How does an antibody hold a surface that is both greasy and charged? This site on RelE, a bacterial mRNA interferase, sets leucines and aromatic rings beside lysines, arginines and a glutamate, on helices and a short strand. Covering it means displacing water from two very different kinds of chemistry.

The target: MHGLAFLPEALAEWNALDKGVRSQFRKALEKRLKSPVVESARLRGDLRECFKIKLQSSGHRLVYTIENDQLVVIVVAIGKRDNLAVYKASTKRLS

The starting antibody Fv: VH: EVQLVQSGAEVKKPGESLKISCKGSGYDFDDSWIGWVRQMPGKGLEWMGIIILDFDEARYSPSFQGQVTISADKSITTAYLQWSSLKASDTAMYYCARYTVLGYGLAMDLWGQGTLVTVSS VL: DIVMTQTPLSSPVTLGQPASISCRSSQSLVSSNGNNLLSWLQQRPGQPPRLLIYEASNRFSGVPDRFSGSGAGTDFTLKISRVEAEDVGVYYCMQSLQFPLTFGGGTKVEIK

Structures and outcomes alike are computed, with every effect reflecting how a predicted interface is rated and nothing measured. Numbering runs sequentially along each chain. Binder residues carry a VH or VL prefix, and all others belong to RelE. Each step is compared with the parent, the best design so far.

## Step 1: VL S31Y

VL Ser31, in CDR-L1, grazes Glu9 and Lys92. Is the S31Y variant a weaker or stronger partner for RelE? Far weaker, the prediction says. No reliable binding pose emerges, perhaps because the ring crowds this loop.

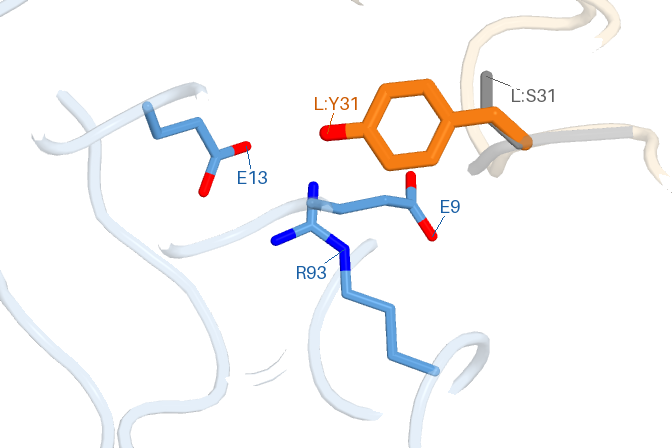
VL S31Y overlaid on the parent's pose near Glu9, Glu13 and Arg93, with the old side chain gray, the new one orange and target residues blue. Each close-up shows one of several predicted models, with close polar atoms joined by dashes; the description keeps to bonds found in a majority of the models.

## Step 2: VL S31G

Say we remove that same lightly touching side chain with S31G. Gain, loss, or no real change in binding? A predicted gain, and this becomes the parent. VL Gly31 still only grazes Glu9 and Lys92, but VL Leu37 now rests against Glu9. Glycine may let the loop settle closer.

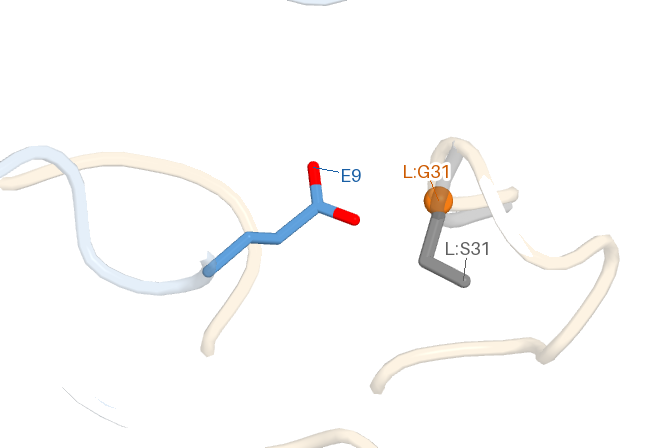
VL S31G beside Glu9.

## Step 3: VH I52P

VH Ile52, in CDR-H2, lies against Phe6 and Leu11. How is binding affected by I52P? Very negatively, in the model, which cannot place the antibody with confidence. Proline probably sacrifices hydrophobic contact while constraining the backbone.

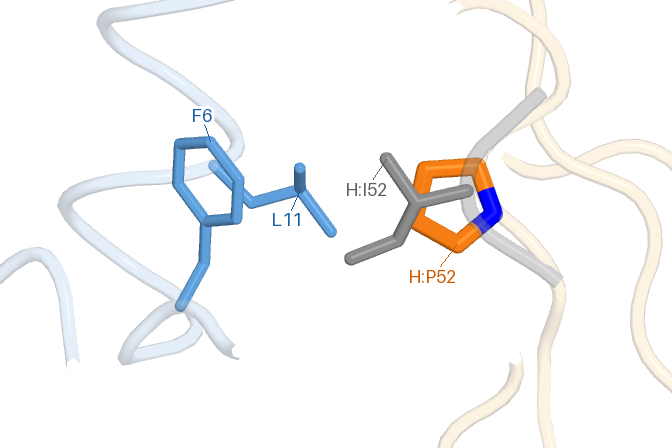
VH I52P overlaid on the parent's pose, with Phe6 and Leu11.

## Step 4: VH F55H

VH Phe55, also in CDR-H2, nestles among Leu4, Phe6, Trp14, Arg26 and Leu29. Does F55H make a weaker or stronger partner? Much weaker, by prediction, with no dependable pose. A smaller, more polar ring seems poorly suited to this largely oily pocket.

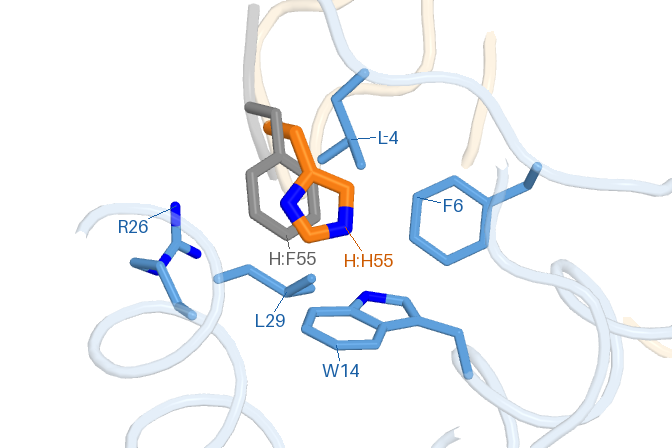
VH F55H overlaid on the parent's pose, with Leu4, Phe6, Trp14, Arg26 and Leu29.

## Step 5: VL S32D

In CDR-L1, VL Ser32 hydrogen-bonds to Glu9 and Arg93 and touches Ala89 and Lys92. Suppose we introduce S32D: gain, loss, or little change? A large computed loss, leaving no convincing pose. Aspartate likely repels Glu9, and it cannot donate a hydrogen bond as the hydroxyl can.

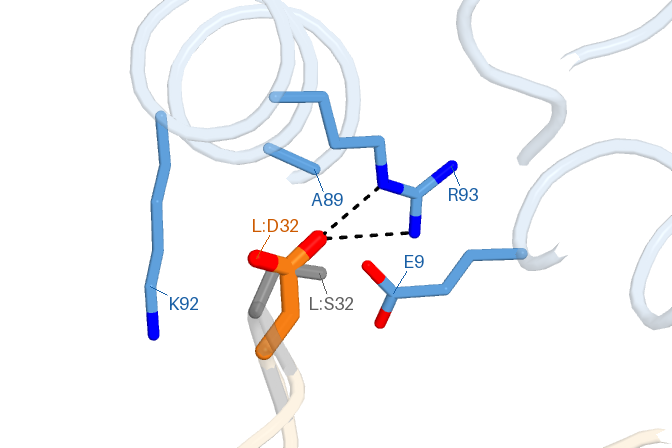
VL S32D with Glu9, Ala89, Lys92 and Arg93.

## Step 6: VH V101Y and VL L97I

VH Val101 in CDR-H3 contacts Ala12 and Asn15, while VL Leu97 in CDR-L3 brushes Pro8 and Glu9. How do V101Y and L97I together affect binding? Negatively, as modelled. The tyrosine adds contact with Ala16 and a backbone hydrogen bond to Asn15, and the isoleucine stays marginal. These contacts don't explain the decline, and neither mutation can be singled out.

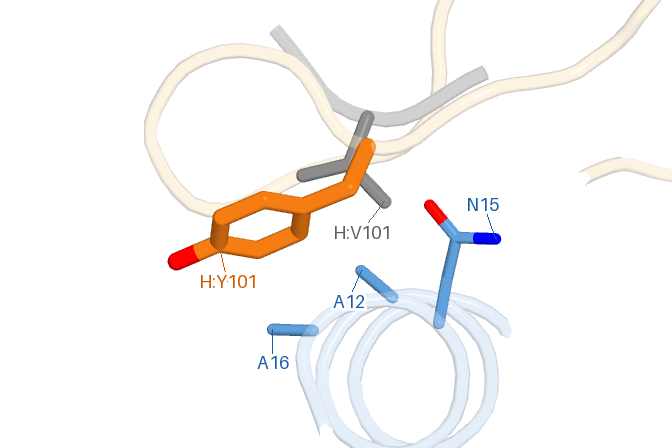
VH V101Y with Ala12, Asn15 and Ala16.

## Step 7: VH Y104K and VL L101F

VH Tyr104 in CDR-H3 skims Ala12, and VL Leu101 in CDR-L3 has no steady contact with RelE. Is the variant with Y104K and L101F weaker or stronger? Stronger, the model suggests, and both mutations carry forward. The lysine still only skims Ala12, while the phenylalanine reaches Pro8. Aromatic rings pair well with proline, which may help, though the two effects can't be separated.

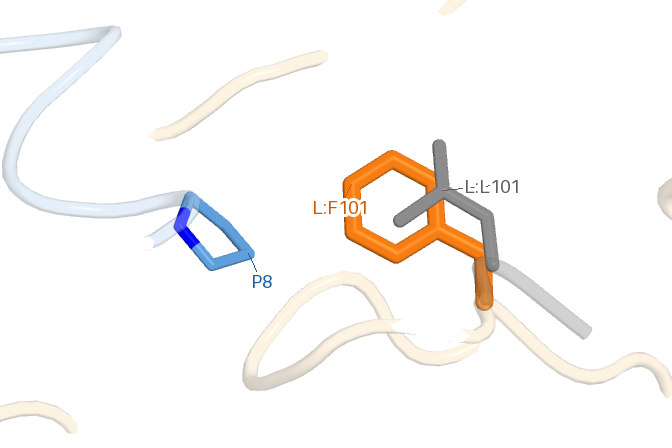
VL L101F beside Pro8.

## Step 8: VH D31N and VH G105A

VH Asp31 in CDR-H1 makes a salt bridge with Arg22 and a backbone hydrogen bond to Asn15. VH Gly105 in CDR-H3 just reaches Ala12. Say we make D31N and G105A: gain, loss, or neither? A large predicted loss. The antibody sits differently, with the asparagine against Phe6 and Leu11 and the alanine brushing Gln70 and Ile74. Lost charge, a less flexible loop, or both could be responsible.

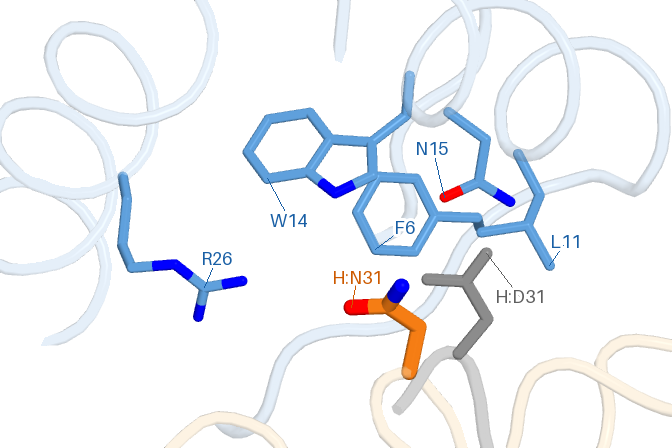
VH D31N, with the parent overlaid on the variant's pose, near Phe6, Leu11, Trp14, Asn15 and Arg26.

## Step 9: VH W33V

VH Trp33, in CDR-H1, leans on Leu11 and Asn15. How does binding respond to W33V? Positively, by prediction, giving a new parent. Valine keeps only the Leu11 contact. VH Asp31 now packs against Arg22 but loses its backbone bond to Asn15, and VH Leu106 leaves Pro8. A compact side chain may help its neighbors fit, though the contacts give no clear explanation.

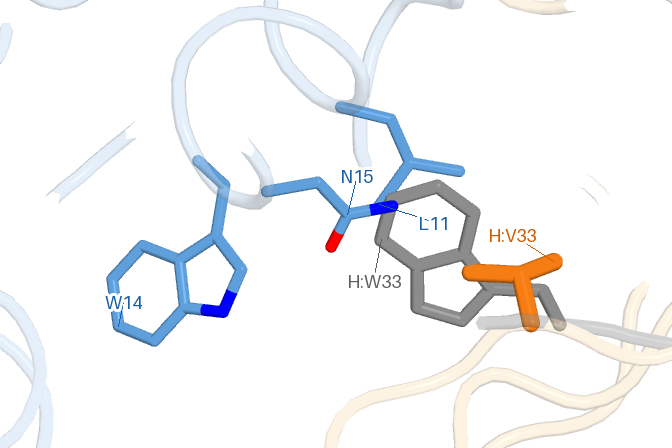
VH W33V with Leu11, Trp14 and Asn15.

## Step 10: VL N33D

VL Asn33, in CDR-L1, lightly touches Glu9 and Arg93. Is the N33D variant a weaker or stronger partner? Neither, as computed, so the parent stays. Aspartate grazes only Glu9, probably too loosely for its charge to matter.

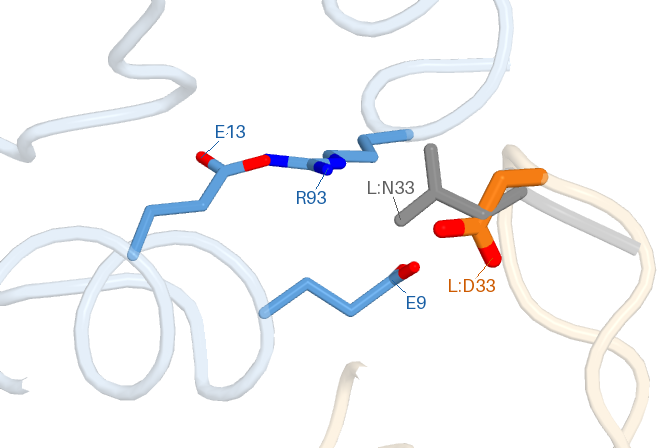
VL N33D with Glu9, Glu13 and Arg93.

## Step 11: VL G31Y

VL Gly31 makes only glancing contact with Glu9. Say we build in G31Y. Gain, loss, or no real change? A large modelled loss. Tyrosine presses on Glu9, while VL Leu37 loses its contact there. Glycine outranks serine and tyrosine trails both, which suggests that space here is tight.

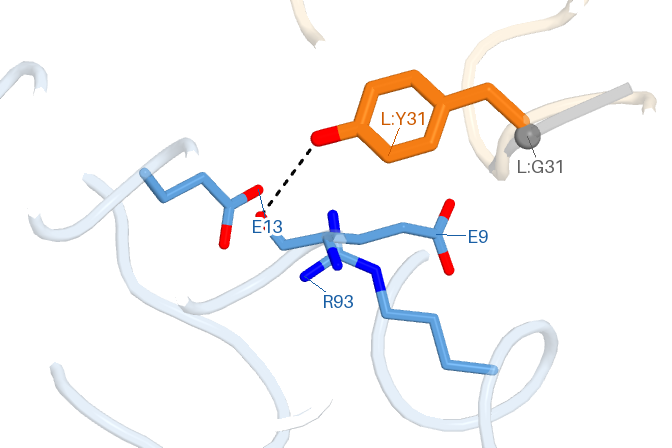
VL G31Y with Glu9, Glu13 and Arg93.

## Step 12: VH D31R

In this parent, VH Asp31 forms salt bridges with Lys19 and Arg22. How is binding affected by D31R? Negatively, the prediction says. Arginine touches both residues but puts positive charge beside positive charge, and VH Asp28 loses its bridge to Lys19. Repulsion is the likely cause.

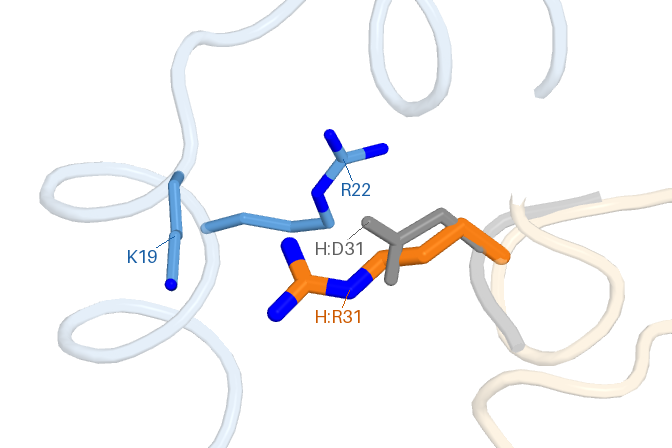
VH D31R with Lys19 and Arg22.

## Step 13: VH R59S and VL N33T

VH Arg59 in CDR-H2 skims Ala5 and Phe6, as VL Asn33 does Glu9 and Arg93. Do R59S and N33T make a weaker or stronger partner? Apparently neither in the model, and the pair is not kept. Serine has no steady contact, and threonine only brushes Glu9. Both positions seem peripheral.

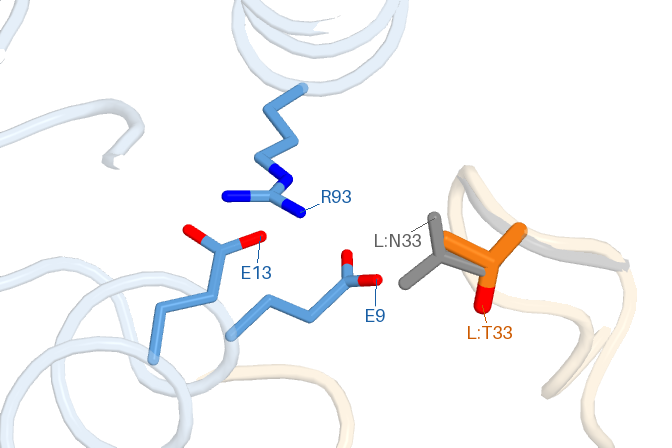
VL N33T with Glu9, Glu13 and Arg93.

## Step 14: VH D54Y

VH Asp54, in CDR-H2, rests against Trp14, hydrogen-bonds to it, and forms salt bridges with Arg22 and Arg26. Would D54Y bring a gain, a loss, or no real change? A large predicted loss, with no trustworthy pose. A bulky, neutral ring presumably cannot replace a carboxylate that pairs with both arginines.

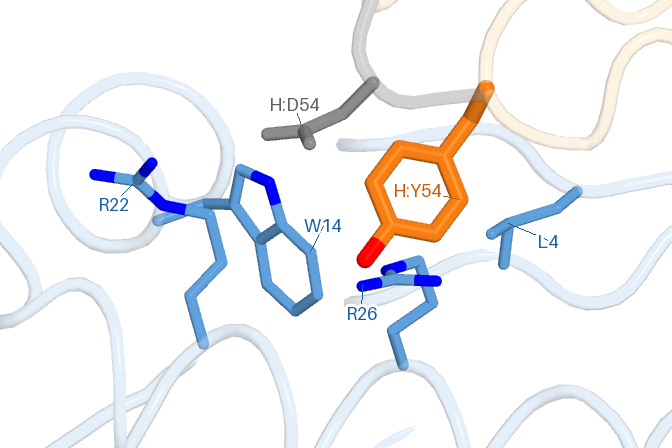
VH D54Y with Leu4, Trp14, Arg22 and Arg26.

## Step 15: VL F99W

VL Phe99, in CDR-L3, sits against Pro8. How is binding affected by F99W? Hardly at all, by prediction, so phenylalanine stays. Tryptophan keeps Pro8, reaches Leu11 and hydrogen-bonds to the Phe6 backbone. There seems to be room for either ring, but extra contacts bring no clear benefit.

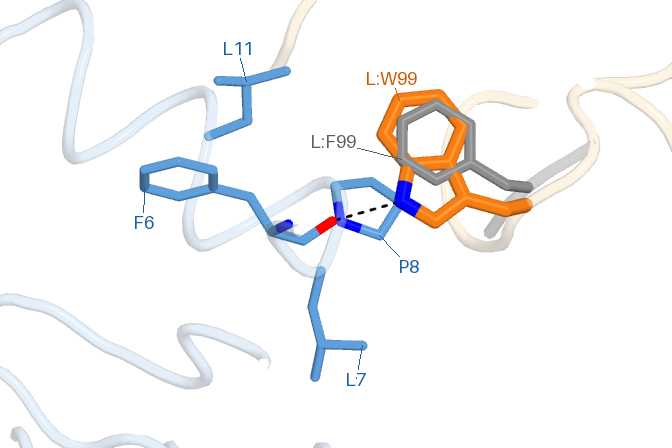
VL F99W with Phe6, Leu7, Pro8 and Leu11.

## Step 16: VH D54Y and VL Q98L

VH Asp54 engages Trp14, Arg22 and Arg26, while VL Gln98 in CDR-L3 grazes Pro8. Is a variant combining D54Y and Q98L weaker or stronger? Far weaker, as modelled, and its pose is uncertain. D54Y does much the same alone, so losing the aspartate is probably explanation enough.

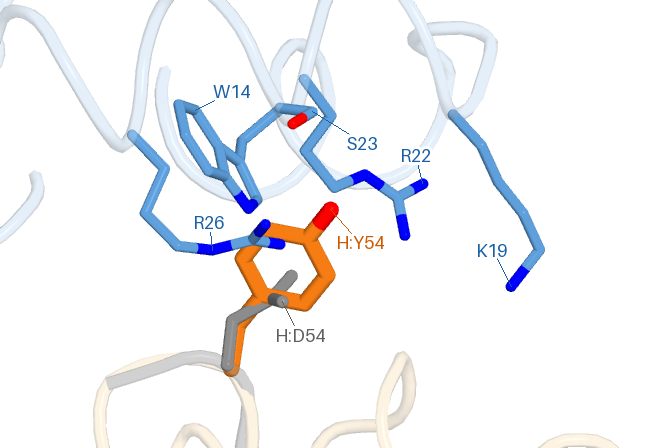
VH D54Y overlaid on the parent's pose, with Trp14, Lys19, Arg22, Ser23 and Arg26.

## Step 17: VH K104R

VH Lys104 scarcely reaches Ala12. Say we swap in K104R: gain, loss, or no real change? No real change is predicted, and lysine stays. Arginine keeps the charge and the faint contact, so RelE likely meets much the same surface.

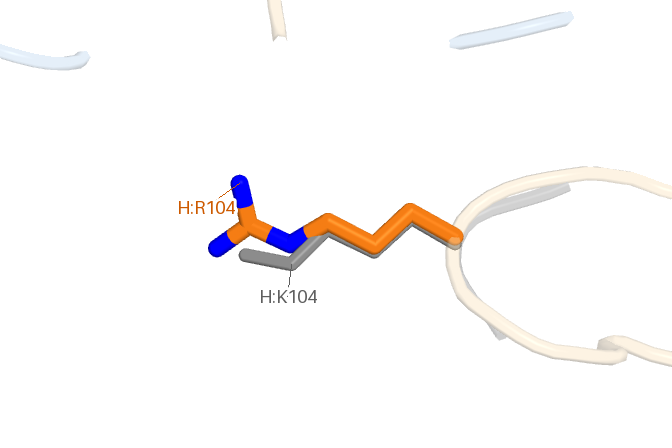
VH K104R, with no target residue close enough to draw.

## Step 18: VH F55S

VH Phe55 still sits among Leu4, Phe6, Trp14, Arg26 and Leu29. How does F55S affect binding? Very negatively, in the computation, with no settled pose. Serine, like histidine, is probably too small and polar to fill this pocket.

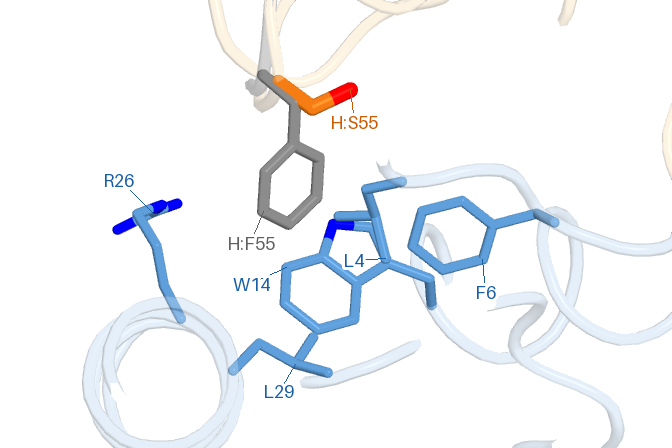
VH F55S overlaid on the parent's pose, with Leu4, Phe6, Trp14, Arg26 and Leu29.

## What RelE wants from a binder

The best design carries VH W33V and Y104K with VL S31G and L101F. It ranks far above the start, with a confidently predicted interface.

Its sequence: VH: EVQLVQSGAEVKKPGESLKISCKGSGYDFDDSVIGWVRQMPGKGLEWMGIIILDFDEARYSPSFQGQVTISADKSITTAYLQWSSLKASDTAMYYCARYTVLGKGLAMDLWGQGTLVTVSS VL: DIVMTQTPLSSPVTLGQPASISCRSSQSLVGSNGNNLLSWLQQRPGQPPRLLIYEASNRFSGVPDRFSGSGAGTDFTLKISRVEAEDVGVYYCMQSLQFPFTFGGGTKVEIK

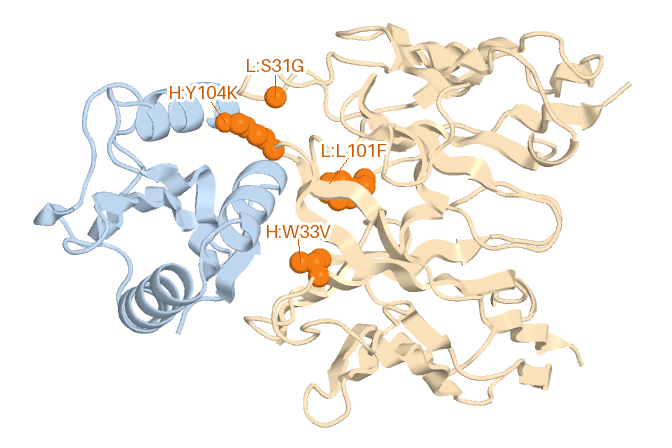
The final complex, with RelE pale blue, the binder pale orange and side chains that differ from the start as orange spheres.

The predictions favor a hydrophobic center: VH Phe55 in the pocket by Phe6 and Trp14, VH Ile52 beside it, and a compact VH Val33 on Leu11. VH Val101 and VH Leu106 cover Ala12. Aromatic rings at VL 99 and VL 101 meet Pro8, though the latter's contribution is never isolated.

Around that center, they favor acids facing Lys19, Arg22 and Arg26, supplied by VH Asp54, VH Asp31 and the untested VH Asp28. Near Glu9 they prefer small residues, with glycine at VL 31 and a hydrogen-bonding serine at VL 32. VL 33, VH 59 and VH 104 appear more forgiving.

The changes to avoid, by these predictions, are polar residues at VH 55, proline at VH 52, tyrosine at VH 54 or VL 31, and like charges set against the target at VH 31 or VL 32.